Changing a helical minibinder against a cyanobacterial adhesin-like protein

The target was a surface-adhesin protein E-like domain-containing protein from Cyanophyceae, with the sequence: MLQRLYRIVPLPFITLILVSGLEPVSAEETLIDAQCQLYPPINVTANCSVASFIDPAKVEIYNDDRKFWRRVDYYRRGSDRNQITRSLLYENVDCIERKIATLRTIDYSRTGQYSQIKPLKFILPEQQTGAQKNIVSFVCNLQ

The starting design, an 81-residue minibinder of three helices, was: SEDEEFAERVLERVVAELRDQVARIRSSGGSGPETADQIKSAVNIAIYVVFRTLLRAGVSESEVSRQLRRLDEAIRRILRQ

Here is the predicted structure of the unmutated complex.
Amino acid sequence: MLQRLYRIVPLPFITLILVSGLEPVSAEETLIDAQCQLYPPINVTANCSVASFIDPAKVEIYNDDRKFWRRVDYYRRGSDRNQITRSLLYENVDCIERKIATLRTIDYSRTGQYSQIKPLKFILPEQQTGAQKNIVSFVCNLQ
Amino acid sequence: SEDEEFAERVLERVVAELRDQVARIRSSGGSGPETADQIKSAVNIAIYVVFRTLLRAGVSESEVSRQLRRLDEAIRRILRQ
Repeated sequence: MLQRLYRIVPLPFITLILVSGLEPVSAEETLIDAQCQLYPPINVTANCSVASFIDPAKVEIYNDDRKFWRRVDYYRRGSDRNQITRSLLYENVDCIERKIATLRTIDYSRTGQYSQIKPLKFILPEQQTGAQKNIVSFVCNLQ
Repeated sequence: SEDEEFAERVLERVVAELRDQVARIRSSGGSGPETADQIKSAVNIAIYVVFRTLLRAGVSESEVSRQLRRLDEAIRRILRQ
């Protein structure tokens, strides 16, 4: 079976340099995933809760492995100052088995930050979230 | 106005890219659950980009709402194809 016919199309990822100088986040980072929805009917608005970014220039390539920092911005509601509003995740993707692990995290709130080293645990393709599938596809298709 | 013209350009570009992405997903994955998840992800990204780009540019709330309505209509057309 030809795997390139049945599995991987570069996941739909809109790399938008639509307007020079007006970028969703920063010029060097790529939006990988977001959770947003539209609220009709009278005045259409959007509600976005989380967005995820990777700088493709900083993805470390080791044969079939990719190691990189991913930034996750949380657009949380409420007054809890201890809520995490941003996370940086150091991740390892194995592009042969297409599995992903989080090795470290740095979580930010209004009151501070803390970091953790995570035990190595790969999440297999069948257990991956949609965001994780986007991440694997993006970093494994980098040239 | 300049804001309306800018917002229309953003919308046109995002819709064109979304259409291309959905077509690529469908051509490689058919109509299974994984394909549906990928399309949903592309749609979520398109919404984020339009919404945040227009807000950062200082486009009025009424113009942002108008463009999001147009985006909703475009998404529905793309998904029917």

The site combined a strand surface around the target's Leu31 to Cys36, the mostly nonpolar stretch from Leu38 to Val44, and a hydrophobic loop near the N-terminus. At the start, the binder's helix 1 lay against that loop, helix 2 crossed the strands, and helix 3 met the target's Leu38 and Val44. All the structures and outcomes that follow were model predictions, and none was tested by experiment.

Step 1 made F6W+Q21K, and here the pair lowered predicted binding relative to the starting design. Both changes were in helix 1. Phe6 had grazed the target's Val19, whereas tryptophan rested against Arg7. Gln21 had packed on the target's Pro12 and hydrogen-bonded to the backbone of Phe13, but lysine kept no steady contact. Losing that bond may have mattered, though the pose also shifted. A new salt bridge between the binder's Glu34 and the target's Lys133 did not save the variant.

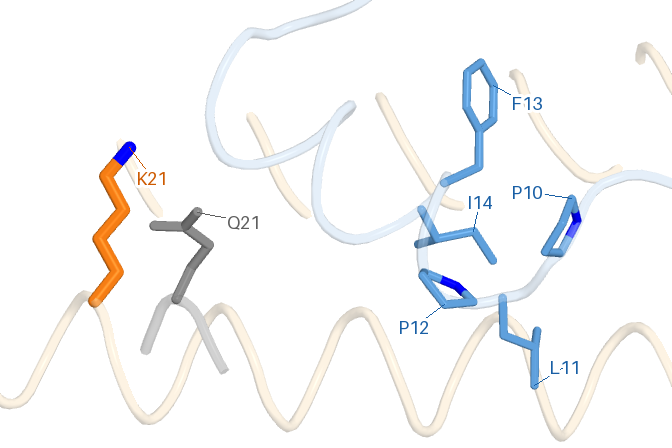
Q21K is shown near the target's Pro12 and Phe13, with the old side chain gray, the new one orange and target residues blue. Only one of the repeated predictions is pictured each time, with dashes for its possible hydrogen bonds; the description keeps to bonds found in a majority of the models.

Step 2 made A57G+L68V, and modelling suggested much better binding to the target. Position 57, in helix 2, had no steady target contact either way. In helix 3, Leu68 had touched the target's Leu38, Val44 and Thr45, while the shorter valine met Leu38, Tyr39 and Pro41. The binder moved, gaining the Glu34 salt bridge, and its Asn44 now packed on the target's Ala34 and hydrogen-bonded to the backbone of Cys36. It gave up contacts from Phe51 to the target's Ala46, and from Ser65 and Arg69 to the target's Val44. A smaller side chain may have allowed this new seating, but neither change was tested alone. Both were carried forward in what became the current lead.

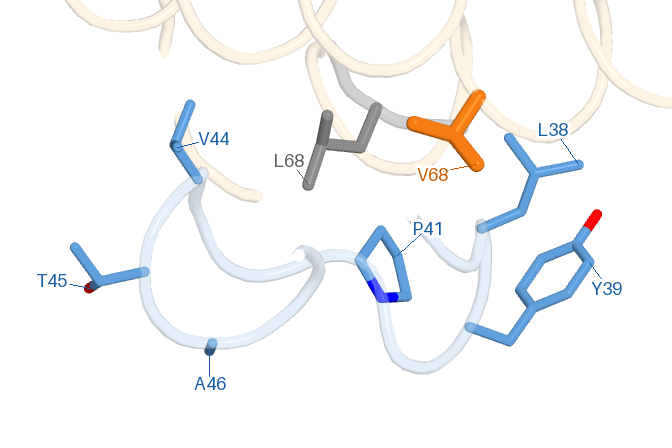
L68V is shown with the target's Leu38, Tyr39, Pro41, Val44 and Thr45.

For the F51L variant in step 3, the interface was predicted to bind worse than that of the current lead. Phe51, in helix 2, had spread across the target's Pro41, Ile42, Asn43, Val44 and Asn47. Leucine lost Pro41 and Ile42 as the pose shifted. It was still hydrophobic, but probably lacked the ring's breadth to cover the whole patch.

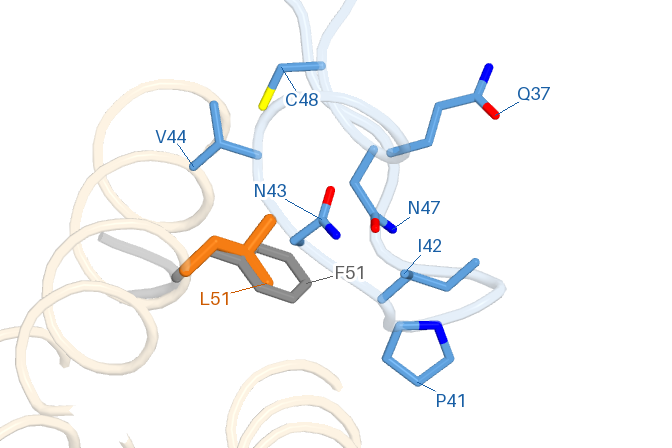
F51L is shown beside the target's Pro41 to Val44 and Asn47.

Step 4 made I45L+Y48I in helix 2, and here predicted binding fell sharply, with no reliable pose found. Ile45 had packed on the target's Asp33. Tyr48 had reached much further, touching the target's Leu31, Ala34, Cys36, Val44, Cys48 and Ala51. Isoleucine could hardly fill the space of that ring, making Y48I the likelier cause, although this step alone could not separate the two.

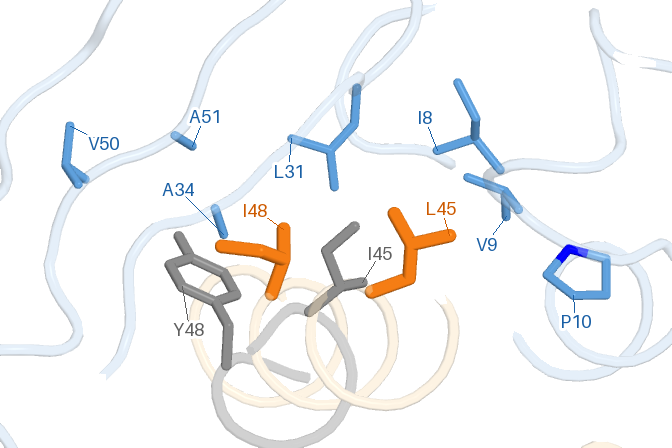
Y48I and I45L are shown with target residues including Val9, Leu31, Ala34 and Ala51.

Step 5 made Q21R+V68L, and the calculation suggested much poorer binding. Gln21 now only brushed the target's Val9, and arginine packed on Pro12 and Phe13. Restoring leucine at binder position 68 traded the target's Tyr39 and Pro41 for Thr45. The contacts surrendered in step 2 returned, while the binder's Asn44 lost its hold on the target's Ala34 and Cys36. This reversal supported the idea that position 68 helped select the pose, though Q21R could have contributed.

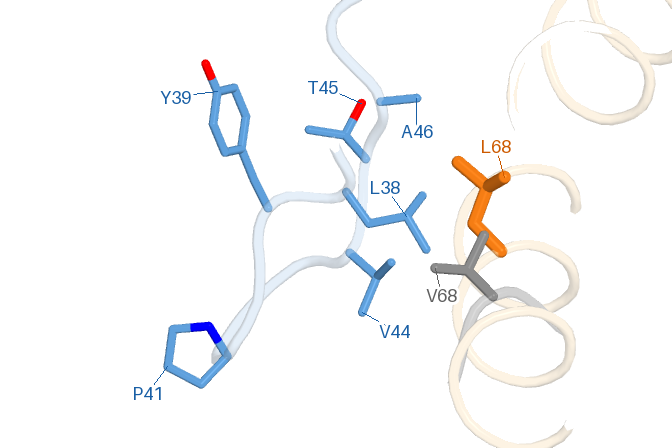
V68L is shown with the target's Leu38, Tyr39, Pro41 and Thr45.

For the R52N variant in step 6, the modelled interface bound much worse. Arg52, in helix 2, had only skimmed the target's Val44, and asparagine made no steady contact. The binder shifted and lost the Glu34 salt bridge, along with packing from Asn44 to the target's Gln35 and from Tyr48 to Cys36. Its Asn44 gained a hydrogen bond to the backbone of the target's Ala34. Arginine's own faint contact did not explain so large an effect.

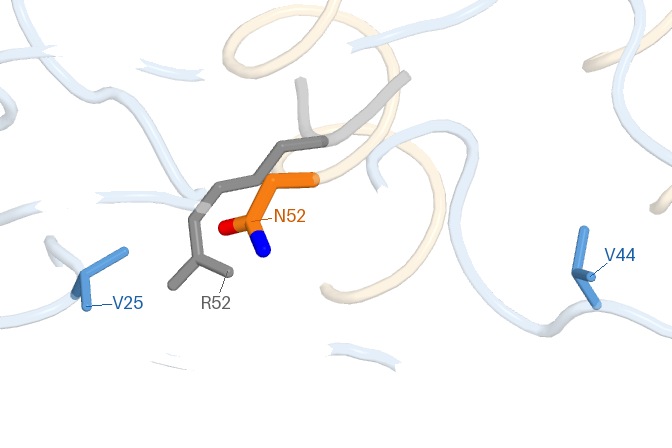
R52N is shown near the target's Val25 and Val44.

Step 7 made P33S+F51L, and here the changes lowered predicted binding. Neither proline nor serine at position 33 of helix 2 held a steady target contact. Leucine at 51 kept only the target's Val44 and Asn47, and the shifted binder lost the Glu34 salt bridge. Since F51L had fared similarly alone, losing the ring may have been explanation enough.

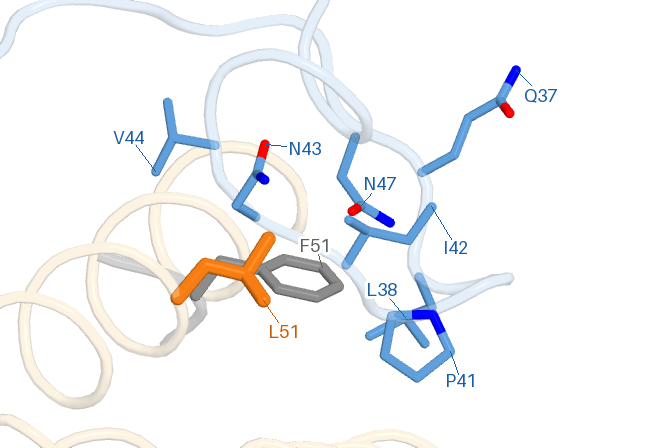
F51L is shown with the target's Leu38, Pro41 to Val44 and Asn47.

Step 8 made E17W+R24K in helix 1, and modelling suggested far poorer binding. Glu17 had lightly touched the target's Leu11, Ile14 and Thr15, and tryptophan packed on Ile14. Arg24 had grazed the target's Val9, while lysine had no lasting contact. As the pose moved, the binder's Tyr48 left the target's Val44, and Phe51 left Ile42 and Asn43. A gain at the edge apparently could not offset losses at the centre.

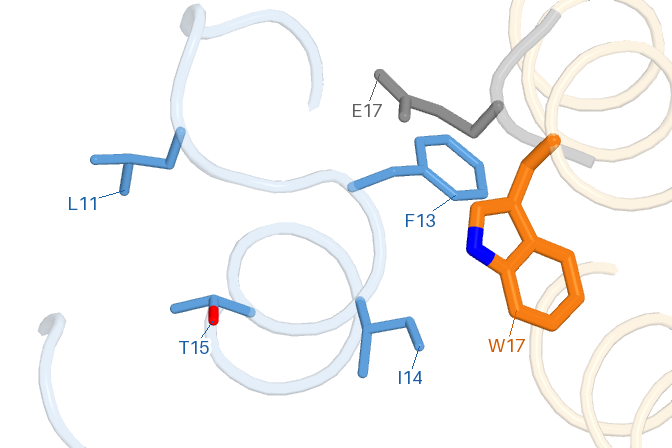
E17W is shown near the target's Leu11, Phe13, Ile14 and Thr15.

For the S28F+S65T variant in step 9, the interface was expected to bind worse. Phenylalanine at 28, in helix 1, reached the target's Arg7 and Val9, where serine had made no steady contact. Threonine at 65, in helix 3, firmed up a slight contact with the target's Pro41. Both added packing, so the contacts left the decline unexplained.

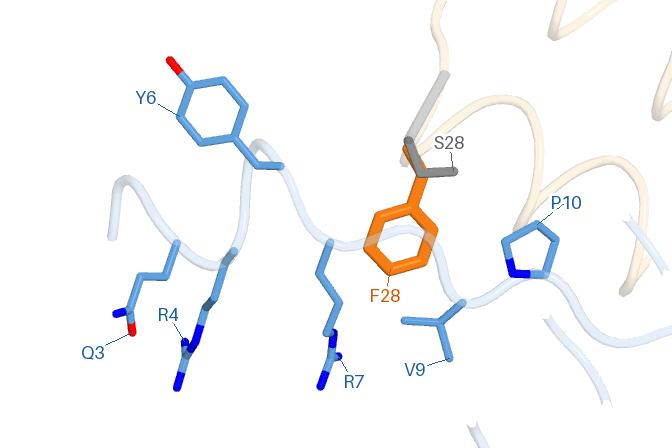
S28F is shown with the target's Tyr6, Arg7, Val9 and Pro10.

Step 10 made I25F+T53I, and here predicted binding dropped steeply. Position 25, in helix 1, had no steady target contact before or after. Thr53, in helix 2, had brushed the target's Leu16, whereas isoleucine packed on Val19. The pose shifted, and the binder's Phe51 lost the target's Ile42. Either change might have disturbed how the helices sat.

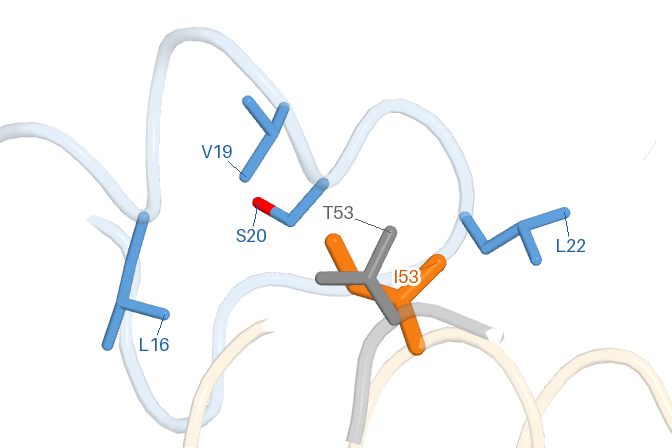
T53I is shown near the target's Leu16, Val19 and Leu22.

Step 11 made N44I+F51M, and the calculation suggested much poorer binding, with no trustworthy pose. The binder's Asn44 had packed on the target's Ala34 and Gln35 and hydrogen-bonded to the backbone of Cys36, a bond that an isoleucine side chain cannot make. Methionine replaced the broad ring of Phe51 with a flexible chain. Two helix 2 contacts were thus altered together, and neither change could be blamed alone.

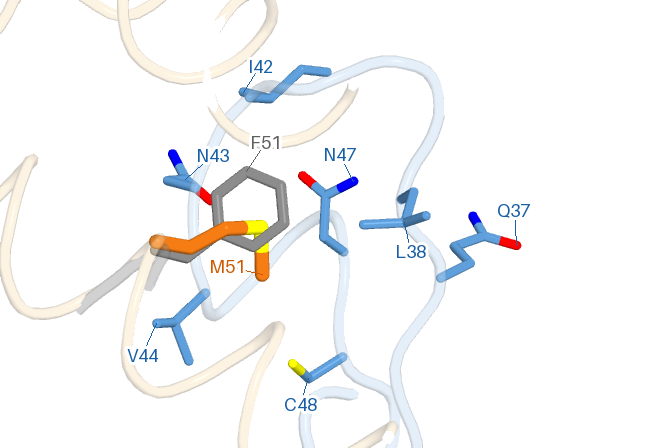
F51M, laid onto the earlier design's pose, is shown with the target's Ile42, Asn43, Val44 and Asn47.

For the I47V variant in step 12, the interface was predicted to bind far worse. Valine in helix 2 touched the same target residues as isoleucine, Cys36 and Leu38. Yet the pose shifted, and the binder's Phe51 lost the target's Ile42. One missing carbon may have loosened a close fit even though the partners stayed the same.

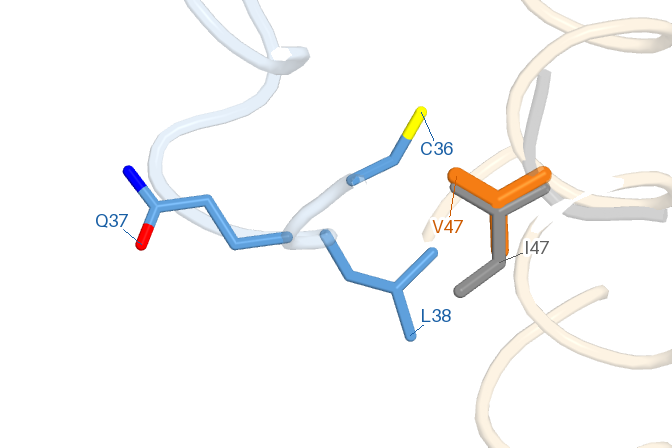
I47V is shown against the target's Cys36, Gln37 and Leu38.

Step 13 made L55W, and here the change greatly lowered predicted binding. Leu55, in helix 2, had packed on the target's Asn43, but tryptophan found no steady partner. The displaced binder lost the Glu34 salt bridge and the contacts from Tyr48 to the target's Val44 and from Phe51 to Pro41. The large ring probably did not fit the existing pose.

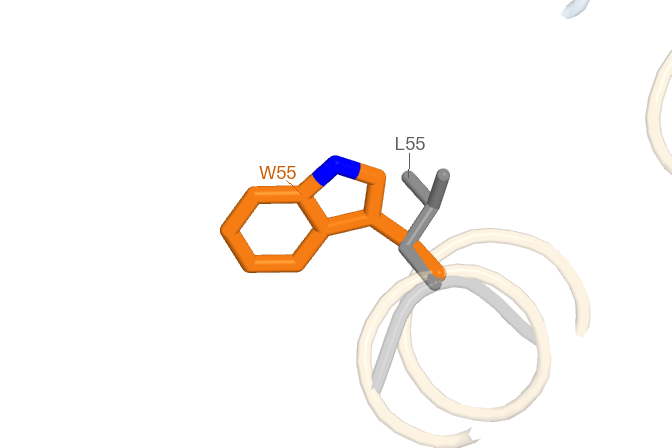
L55W is shown with the old binder laid onto the new pose and no target residue close enough to draw.

Step 14 made E17D, and modelling suggested essentially unchanged binding. Aspartate in helix 1 packed on the target's Ile14 in place of glutamate's light contacts, and the binder's Arg13 picked up the target's Ile17. Shortening this peripheral side chain while keeping its charge seemed to matter little, and the current lead stayed.

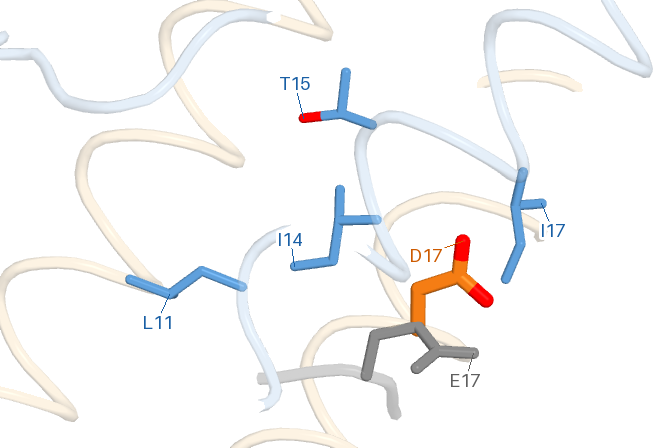
E17D is shown near the target's Leu11, Ile14, Thr15 and Ile17.

For the I45L variant in step 15, the interface was predicted to bind better. Isoleucine in helix 2 had packed on the target's Asp33, and leucine kept that contact while adding Leu31. Branching one carbon further from the backbone probably let it reach this nonpolar neighbour. The change joined the current lead, and its success alone pointed to Y48I as the problem in step 4.

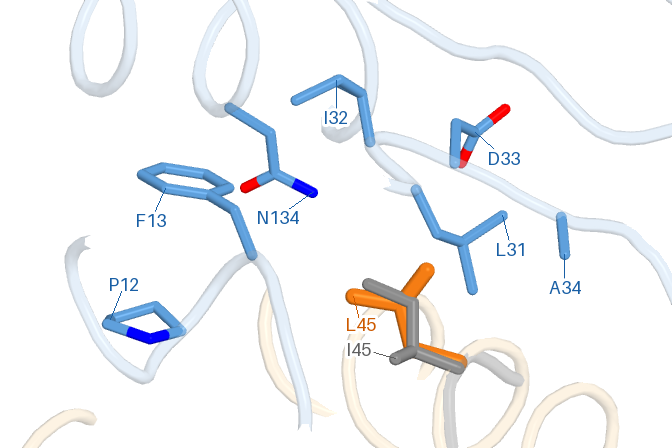
I45L is shown with the target's Leu31, Asp33, Ala34 and Asn134.

Step 16 made E34R+L71F, and here the pair lowered predicted binding. In helix 2, arginine replaced the Glu34 salt bridge with a positive charge close to the target's Lys133, although it hydrogen-bonded to the backbone of Glu126. In helix 3, both leucine and phenylalanine at 71 packed on the target's Leu38. The pose shifted, and charge repulsion was a plausible cause, but L71F was never tested separately.

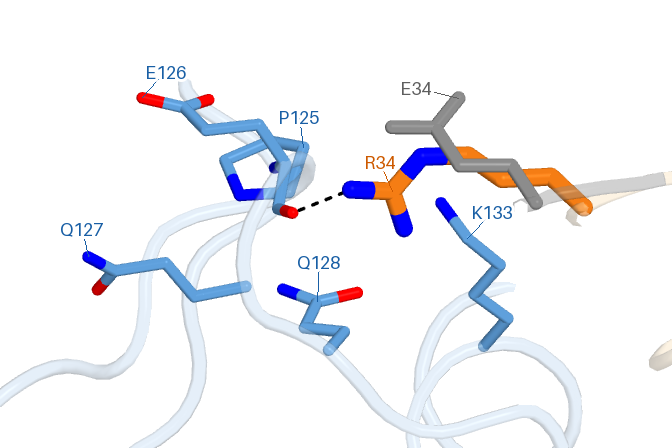
E34R is shown near the target's Glu126 and Lys133.

The best design overall came from step 15 and carried I45L+A57G+L68V. It had a confidently modelled interface and was predicted to bind far better than the starting design. Its sequence was: SEDEEFAERVLERVVAELRDQVARIRSSGGSGPETADQIKSAVNLAIYVVFRTLLRGGVSESEVSRQVRRLDEAIRRILRQ

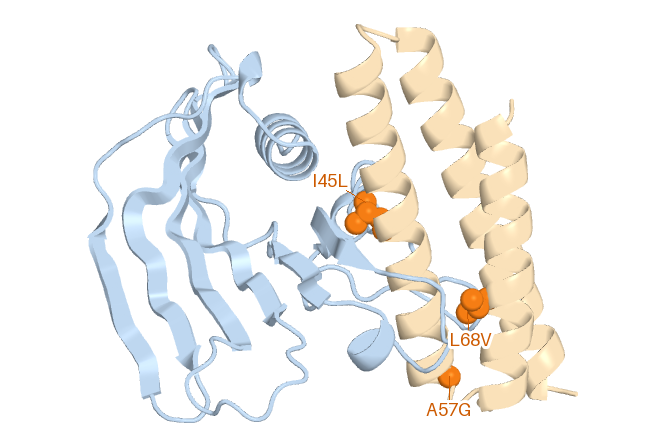
The final complex is shown with the target pale blue, the binder pale orange and the side chains that differ from the start as orange spheres.

The predictions favored an interface carried by the binder's helix 2. They favored aromatic rings at 48, against the target's Leu31, Ala34, Cys36, Phe53 and Tyr75, and at 51, across the target's Pro41 to Asn47. Aliphatic shape mattered too, with leucine preferred at 45 and isoleucine at 47. The best pose also used the binder's Asn44 to bond to the target's Cys36 backbone, Glu34 to pair with Lys133, and a compact Val68 against Leu38, Tyr39 and Pro41, though none of these was varied alone.

The predictions argued against shrinking the central hydrophobic side chains, shortening Arg52 to asparagine, enlarging Leu55 to tryptophan and, less certainly, placing positive charge beside the target's Lys133. No variant that added an aromatic ring to helix 1 improved. Keeping helix 2 closely seated appeared to matter more to this target than extra contacts around the edge.